User: The target is the poxvirus dual specificity protein phosphatase OPG106: MDKKSLYKYLLLRSTGDMHKAKSPTIMTRVTNNVYLGNYKNAMDAPSSEVKFKYVLNLTMDKYTLPNSNINIIHIPLVDDTTTDISKYFDDVTAFLSKCDQRNEPVLVHCAAGVNRSGAMILAYLMSKNKESLPMLYFLYVYHSMRDLRGAFVENPSFKRQIIEKYVIDKN

The starting nanobody, numbered sequentially, is: QWQLVESGGGLVQAGGSLRLSCTASGFNFILVSLGWYRQTAGNEREWVAFIRNNGGTNYADSVKGRFTISRDNAKNTVYLQMNSLKPEDTAVYYCAAILRFFKKISWGQGTPVTVSS

The two are predicted to dock like this:
């Protein structure tokens, strides 16, 4: 199967139209230490029951969380069809893996907690794939995350970049 | 790789209760749907209960109202609370993890349950 045909197949199998309108409002624990959330979840992070060590801010808005010990990592990304987010995949997934290894809670967020932050979470989950069938693992992770969150990686360009890195390039 | 370890089986009088546990490792438990199956000698495994990663549950008709499946994602554990047990519930109970798009079910070793009259 050529690259173009595989990509088209995965796009068709990963379209979830009944959840498109619902942006999640509550942050989701994705692994033992990695959380996915929106901008409000990040503003509330200092008062959270989860004692976050890090916040990964993927919005264009550079902010501080005064009177907290939370370390803010800022990677400003635009949620559009032309932004290359794939250049951050290796660094972000390695960082998140270390957070899990060290039991250091991290909130990964953007504005709505759907596309920019969802894509980095999806990249992280794909990076941990030990199965021999990466296309089936992509469908498993993507639909499992939609079951948990509703809206998840609806941006088709971001979805394409993940498929290219973790499904096509692995073949 | 994927490991599922059941516990909590044993001997119980009819009308009694047991709680089965299944602890999982080697995969991201939070994303996984899990189920319980049971098997008597000479028969195929029979589905009992299922719990999705989002918490949604389904039950076989023969156990509805008596059995409750639940999960504790912090402990990577799925439970089967079995109440009002009947002799026909006697079986080896298996925990199962199902990848939604794979044709593969990962099984535990089984835990025997005997319900005496």

Advisor: All structures and binding effects here are computed predictions, not measurements.

User: Binder Ile30 rests on target Val30 and Thr31, Asn53 hydrogen-bonds to target Ser144's backbone, and Arg100 forms a salt bridge with target Asp147. How does I30W, N53D, R100F fare against the starting design?

Advisor: It is predicted to fare far worse, with no reliable pose. Losing the salt bridge while adding negative charge near target Asp147 may contribute.

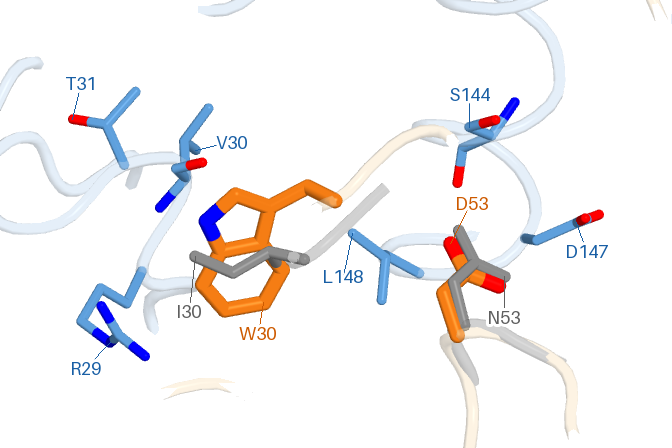
I30W and N53D overlaid on the parent's pose near target Val30 and Ser144, with old side chains gray, new ones orange and target residues blue. Only one of the repeated predictions is pictured each time, with dashes for its possible hydrogen bonds; the text goes by what most predictions agree on, which may be fewer bonds.

User: Binder Phe101 contacts target Leu139, Tyr140 and His143. If I introduce F101T, plus I30R beside target Val30, does binding go down?

Advisor: Yes, predicted binding drops sharply, and the pose is uncertain. Both substitutions replace hydrophobic side chains with polar ones, probably weakening packing.

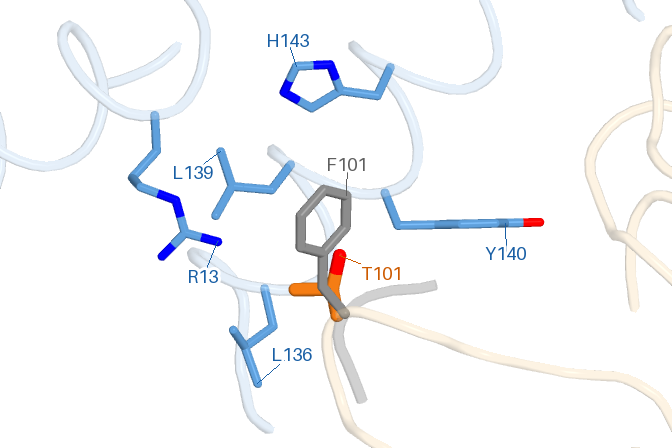
F101T overlaid on the parent's pose near target Leu139, Tyr140 and His143.

User: Binder Asn28 hydrogen-bonds to target Val30's backbone, and Phe102 touches target Glu131, Leu133, Leu136 and Tyr137. Would N28L, I30S and F102Q raise or lower binding?

Advisor: Lower it greatly, the predictions suggest. No convincing complex emerges. Leucine's side chain cannot hydrogen-bond, and the other substitutions plausibly sacrifice hydrophobic contact.

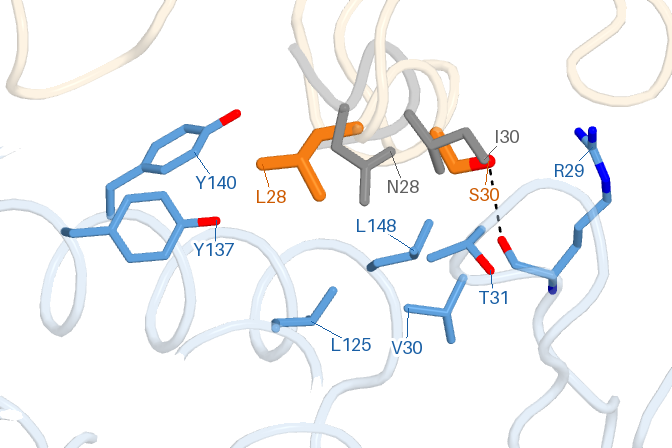
I30S and N28L near target Val30 and Thr31.

User: Binder Leu31 nestles against target Leu125, Ser144 and Met145, its backbone hydrogen-bonding to Tyr140 and Ser144. Binder Leu99 also touches that tyrosine. Should I expect L31G with L99W to boost binding?

Advisor: No, expect a steep decline. The pose is unresolved, but glycine may leave a cavity, and tryptophan may crowd the tyrosine.

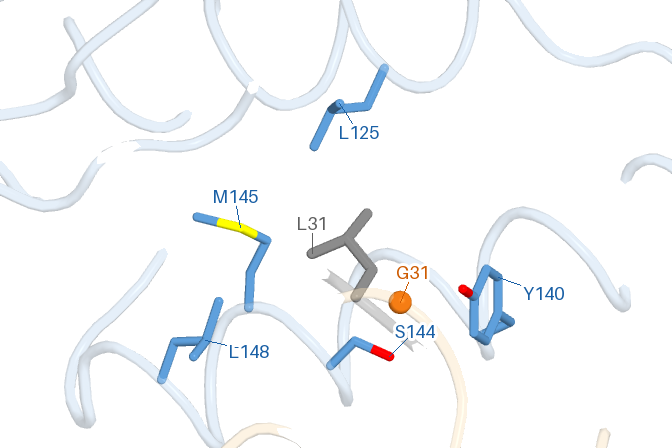
L31G overlaid on the parent's pose near target Leu125 and Met145.

User: Do L31R, L99F and F101R, all replacing residues that contact target Tyr140, compromise recognition?

Advisor: Yes, predicted recognition is severely compromised, leaving no dependable pose. Burying arginines against largely hydrophobic surfaces is probably costly.

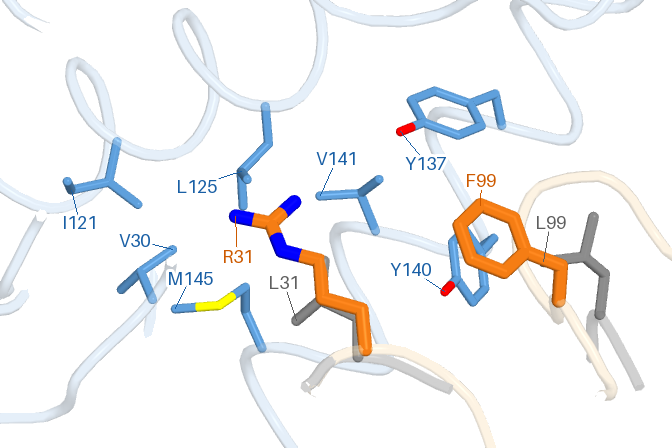
L31R and L99F overlaid on the parent's pose near target Leu125 and Tyr140.

User: How does N53S alone fare, replacing the asparagine bonded to target Ser144's backbone?

Advisor: It is predicted to fare worse, so the starting design remains the parent. Its placement is uncertain, but serine may be too short to keep that bond.

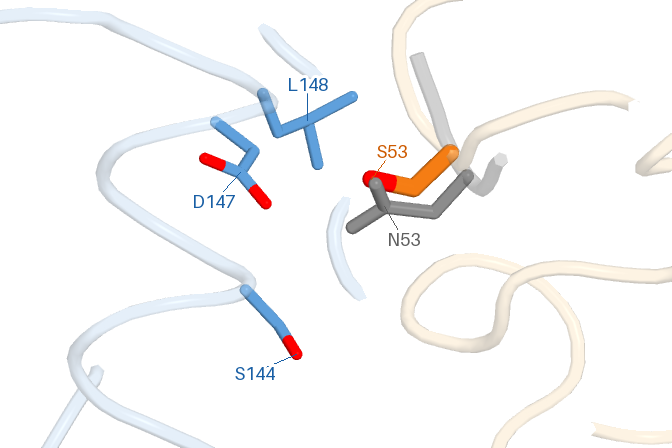
N53S near target Ser144, Asp147 and Leu148.

User: Binder Val32 only grazes target Tyr140. If I introduce V32T, does binding go down?

Advisor: No, predicted binding goes up, and this becomes the parent. Thr32 hydrogen-bonds to target Tyr140, likely helping because threonine adds a hydroxyl while keeping valine's shape. Binder Trp2 also gains a hydrogen bond to target Glu131, while Leu31 loses its packing against target Ser144.

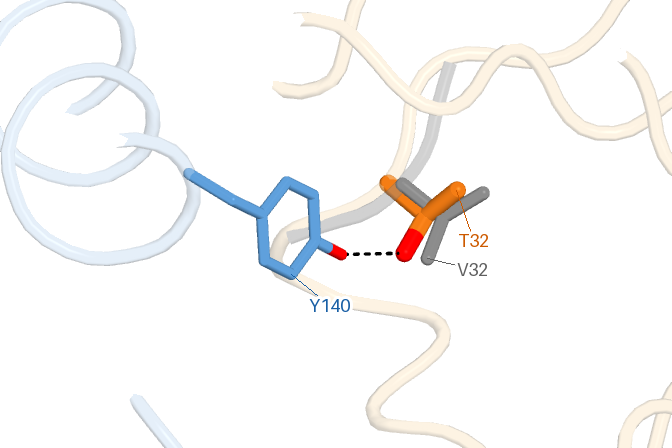
V32T beside target Tyr140.

User: Binder Leu99 now lacks a steady contact, while Phe101 still meets target Leu139, Tyr140 and His143. Would L99D with F101Y raise or lower binding?

Advisor: Lower it, according to the predictions. Asp99 lies against target Tyr140 and Tyr101 keeps the same partners, but binder Trp2 loses its hydrogen bond. That loss, or partly burying polar groups, may be responsible.

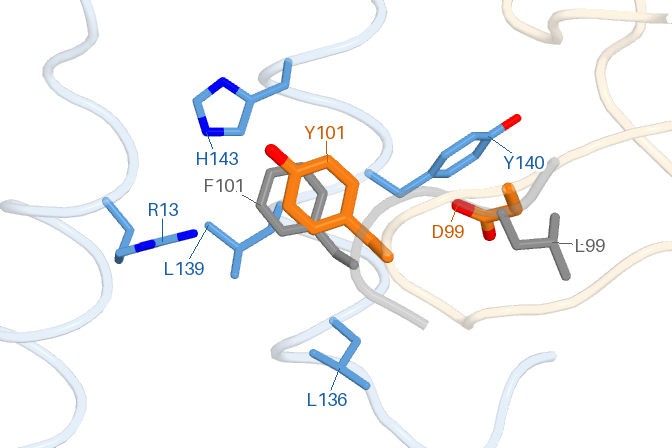
F101Y and L99D near target Leu139, Tyr140 and His143.

User: Binder Ile30 touches target Arg29, Val30 and Thr31; Asn54 bonds to target Asp147's backbone; Phe102 covers target Glu131, Leu136, Tyr137 and Tyr140. Should I expect a boost from I30L, N54R and F102V?

Advisor: No, expect a large decline. Leu30 and Arg54 preserve their contacts, the arginine adding target Leu148, but Val102 reaches only target Leu136, and binder Asn53 loses its hydrogen bond. Valine may be too small here.

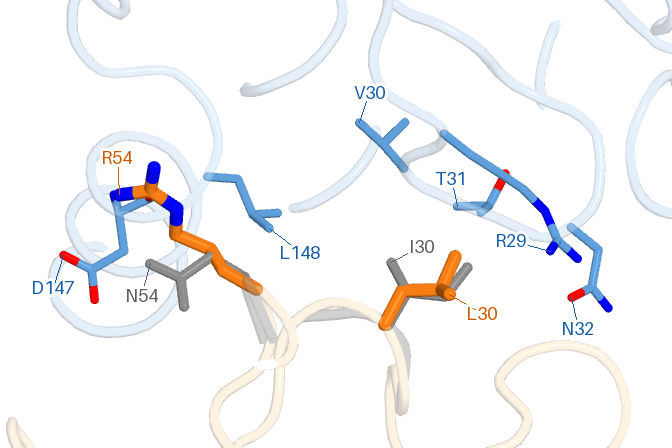
I30L and N54R near target Val30, Asp147 and Leu148.

User: Binder Ser33 has no stable partner, while Phe101 and Phe102 both touch target Tyr140. Do S33N, F101Y and F102L compromise recognition?

Advisor: No, predicted recognition improves, and all three carry forward. Asn33 stays unengaged, Tyr101 keeps the ring's contacts, and Leu102 meets target Leu136 and Tyr140. Binder Leu31 trades its backbone bond to target Ser144 for packing. These contacts don't readily explain the gain.

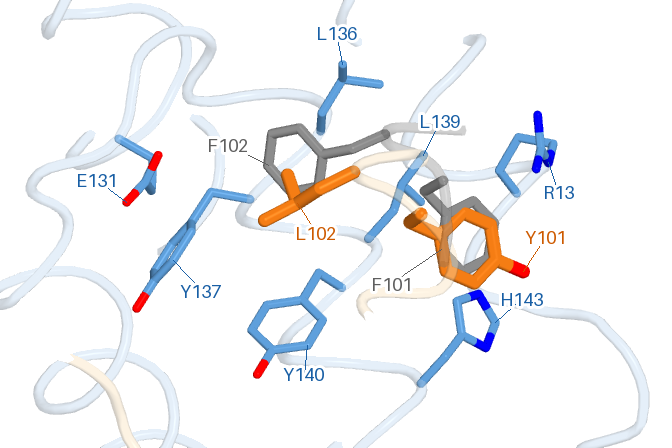
F101Y and F102L near target Leu136, Tyr140 and His143.

User: Binder Asn28 and Asn53 bond to the target backbone at Val30 and Ser144, and Asn53 now also touches target Leu148. How does N28Q with N53Y fare?

Advisor: Far worse than the parent in the predictions, with no trustworthy pose. Those bonds may depend on asparagine's particular reach.

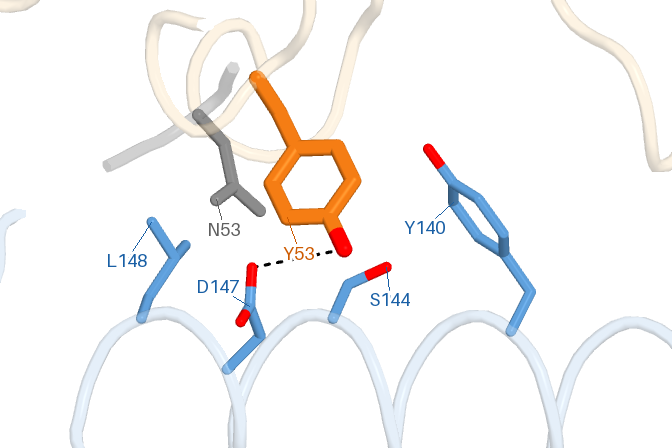
N53Y near target Ser144 and Leu148.

User: Binder Gly56 makes no lasting target contact. If I introduce G56R, does binding go down?

Advisor: No, predicted binding holds about steady, and the parent stays. Arg56 finds no consistent partner either, which probably explains it.

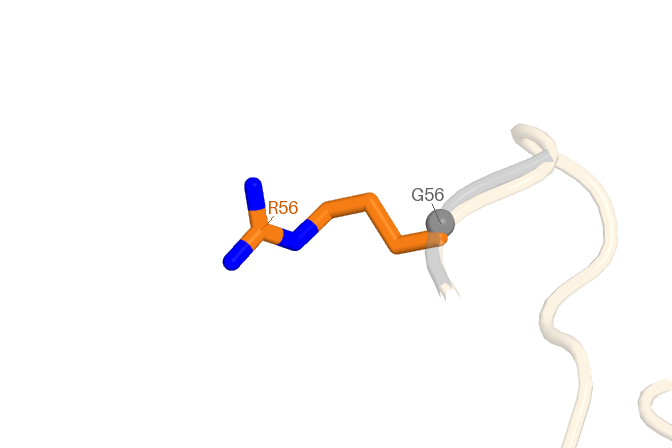
G56R, with no target residue close enough to draw.

User: Would N28W, replacing the asparagine bonded to target Val30's backbone, raise or lower binding?

Advisor: It is expected to lower it. Trp28 instead leans on target Leu125, Lys128 and Tyr137, and binder Phe27 gains target Thr31, Tyr124 and Leu125. However, binder Asn54 loses its hydrogen bond and Leu102 leaves target Tyr140. The extra packing apparently cannot offset these losses.

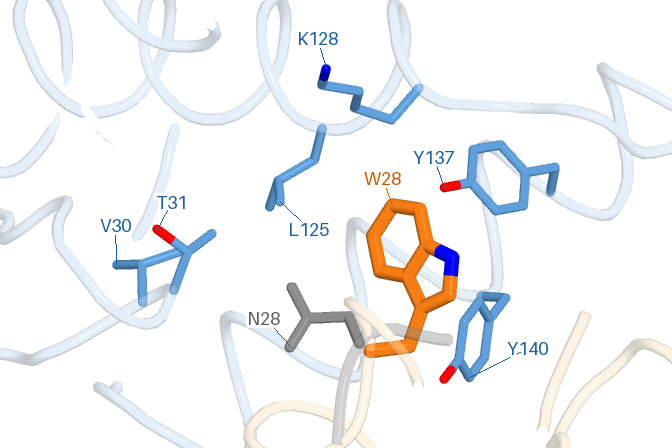
N28W near target Leu125, Lys128 and Tyr137.

User: In this parent, binder Leu99 touches target Tyr140, while Gly56 is unengaged. Should I expect G56R with L99D to boost binding?

Advisor: Yes, a boost is predicted, making this the parent. Arg56 remains unengaged, Asp99 rests on target Tyr140, and binder Leu31 regains its backbone bond to target Ser144. Since G56R alone is neutral, Asp99 or the pairing probably helps. L99D loses alongside F101Y in an earlier parent, so context seems to matter.

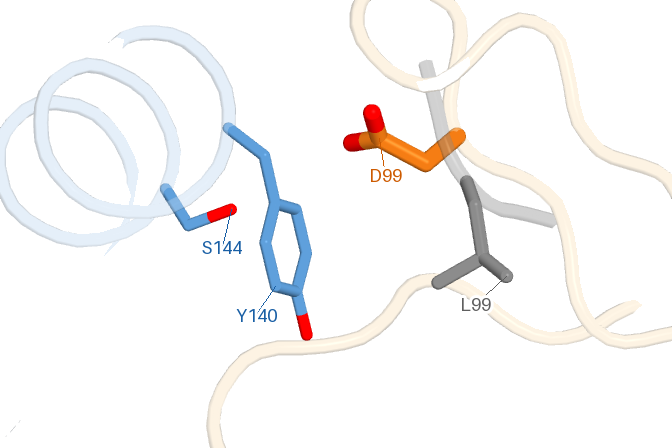
L99D near target Tyr140 and Ser144.

User: Binder Asn28 bonds to target Val30, Asp99 touches target Tyr140, and Lys104 brushes target Glu131. Do N28R, D99V and K104N compromise recognition?

Advisor: Yes, predicted recognition suffers badly. Arg28 and Val99 lie against target Tyr140, and Asn104 has no steady partner. Binder Phe27 gains target Lys128, while Asn53 leaves target Leu148. Losing Asn28's hydrogen bond plausibly contributes.

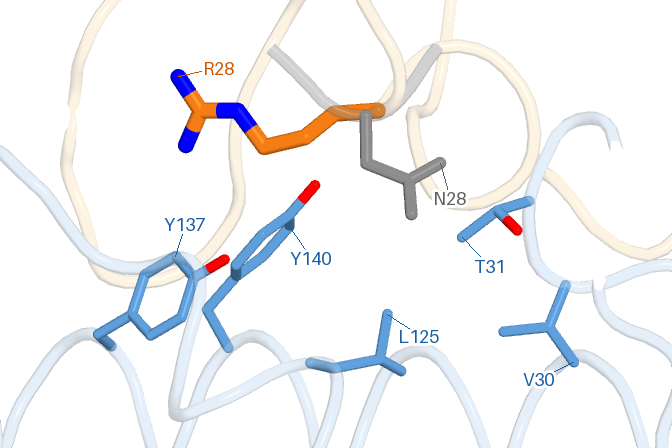
N28R near target Val30 and Tyr140.

User: Which design is best overall, and what does this target want?

Advisor: The best carries V32T, S33N, G56R, L99D, F101Y and F102L, and is predicted to bind far better than the start: QWQLVESGGGLVQAGGSLRLSCTASGFNFILTNLGWYRQTAGNEREWVAFIRNNGRTNYADSVKGRFTISRDNAKNTVYLQMNSLKPEDTAVYYCAAIDRYLKKISWGQGTPVTVSS

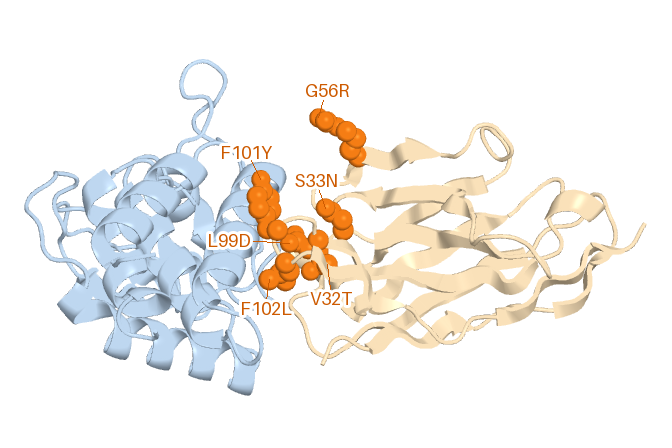
The final complex, with the target pale blue, the binder pale orange and substituted side chains as orange spheres.

The predictions favor asparagines at binder positions 28, 53 and 54, hydrogen-bonding to the target backbone at Val30, Ser144 and Asp147. They retain hydrophobic Ile30 against target Arg29 and Thr31, and Leu31 against target Leu125 and Met145.

Around target Tyr140, they favor a small hydroxyl side chain at binder position 32, an aromatic ring at 101, a leucine-sized or larger hydrophobe at 102 and, depending on context, aspartate at 99.

They disfavor replacing binder Asn28 or Asn53, even for extra packing. Less certainly, because those substitutions come in groups, they disfavor very small or charged residues at 30, 31 and 101, and valine or glutamine at 102.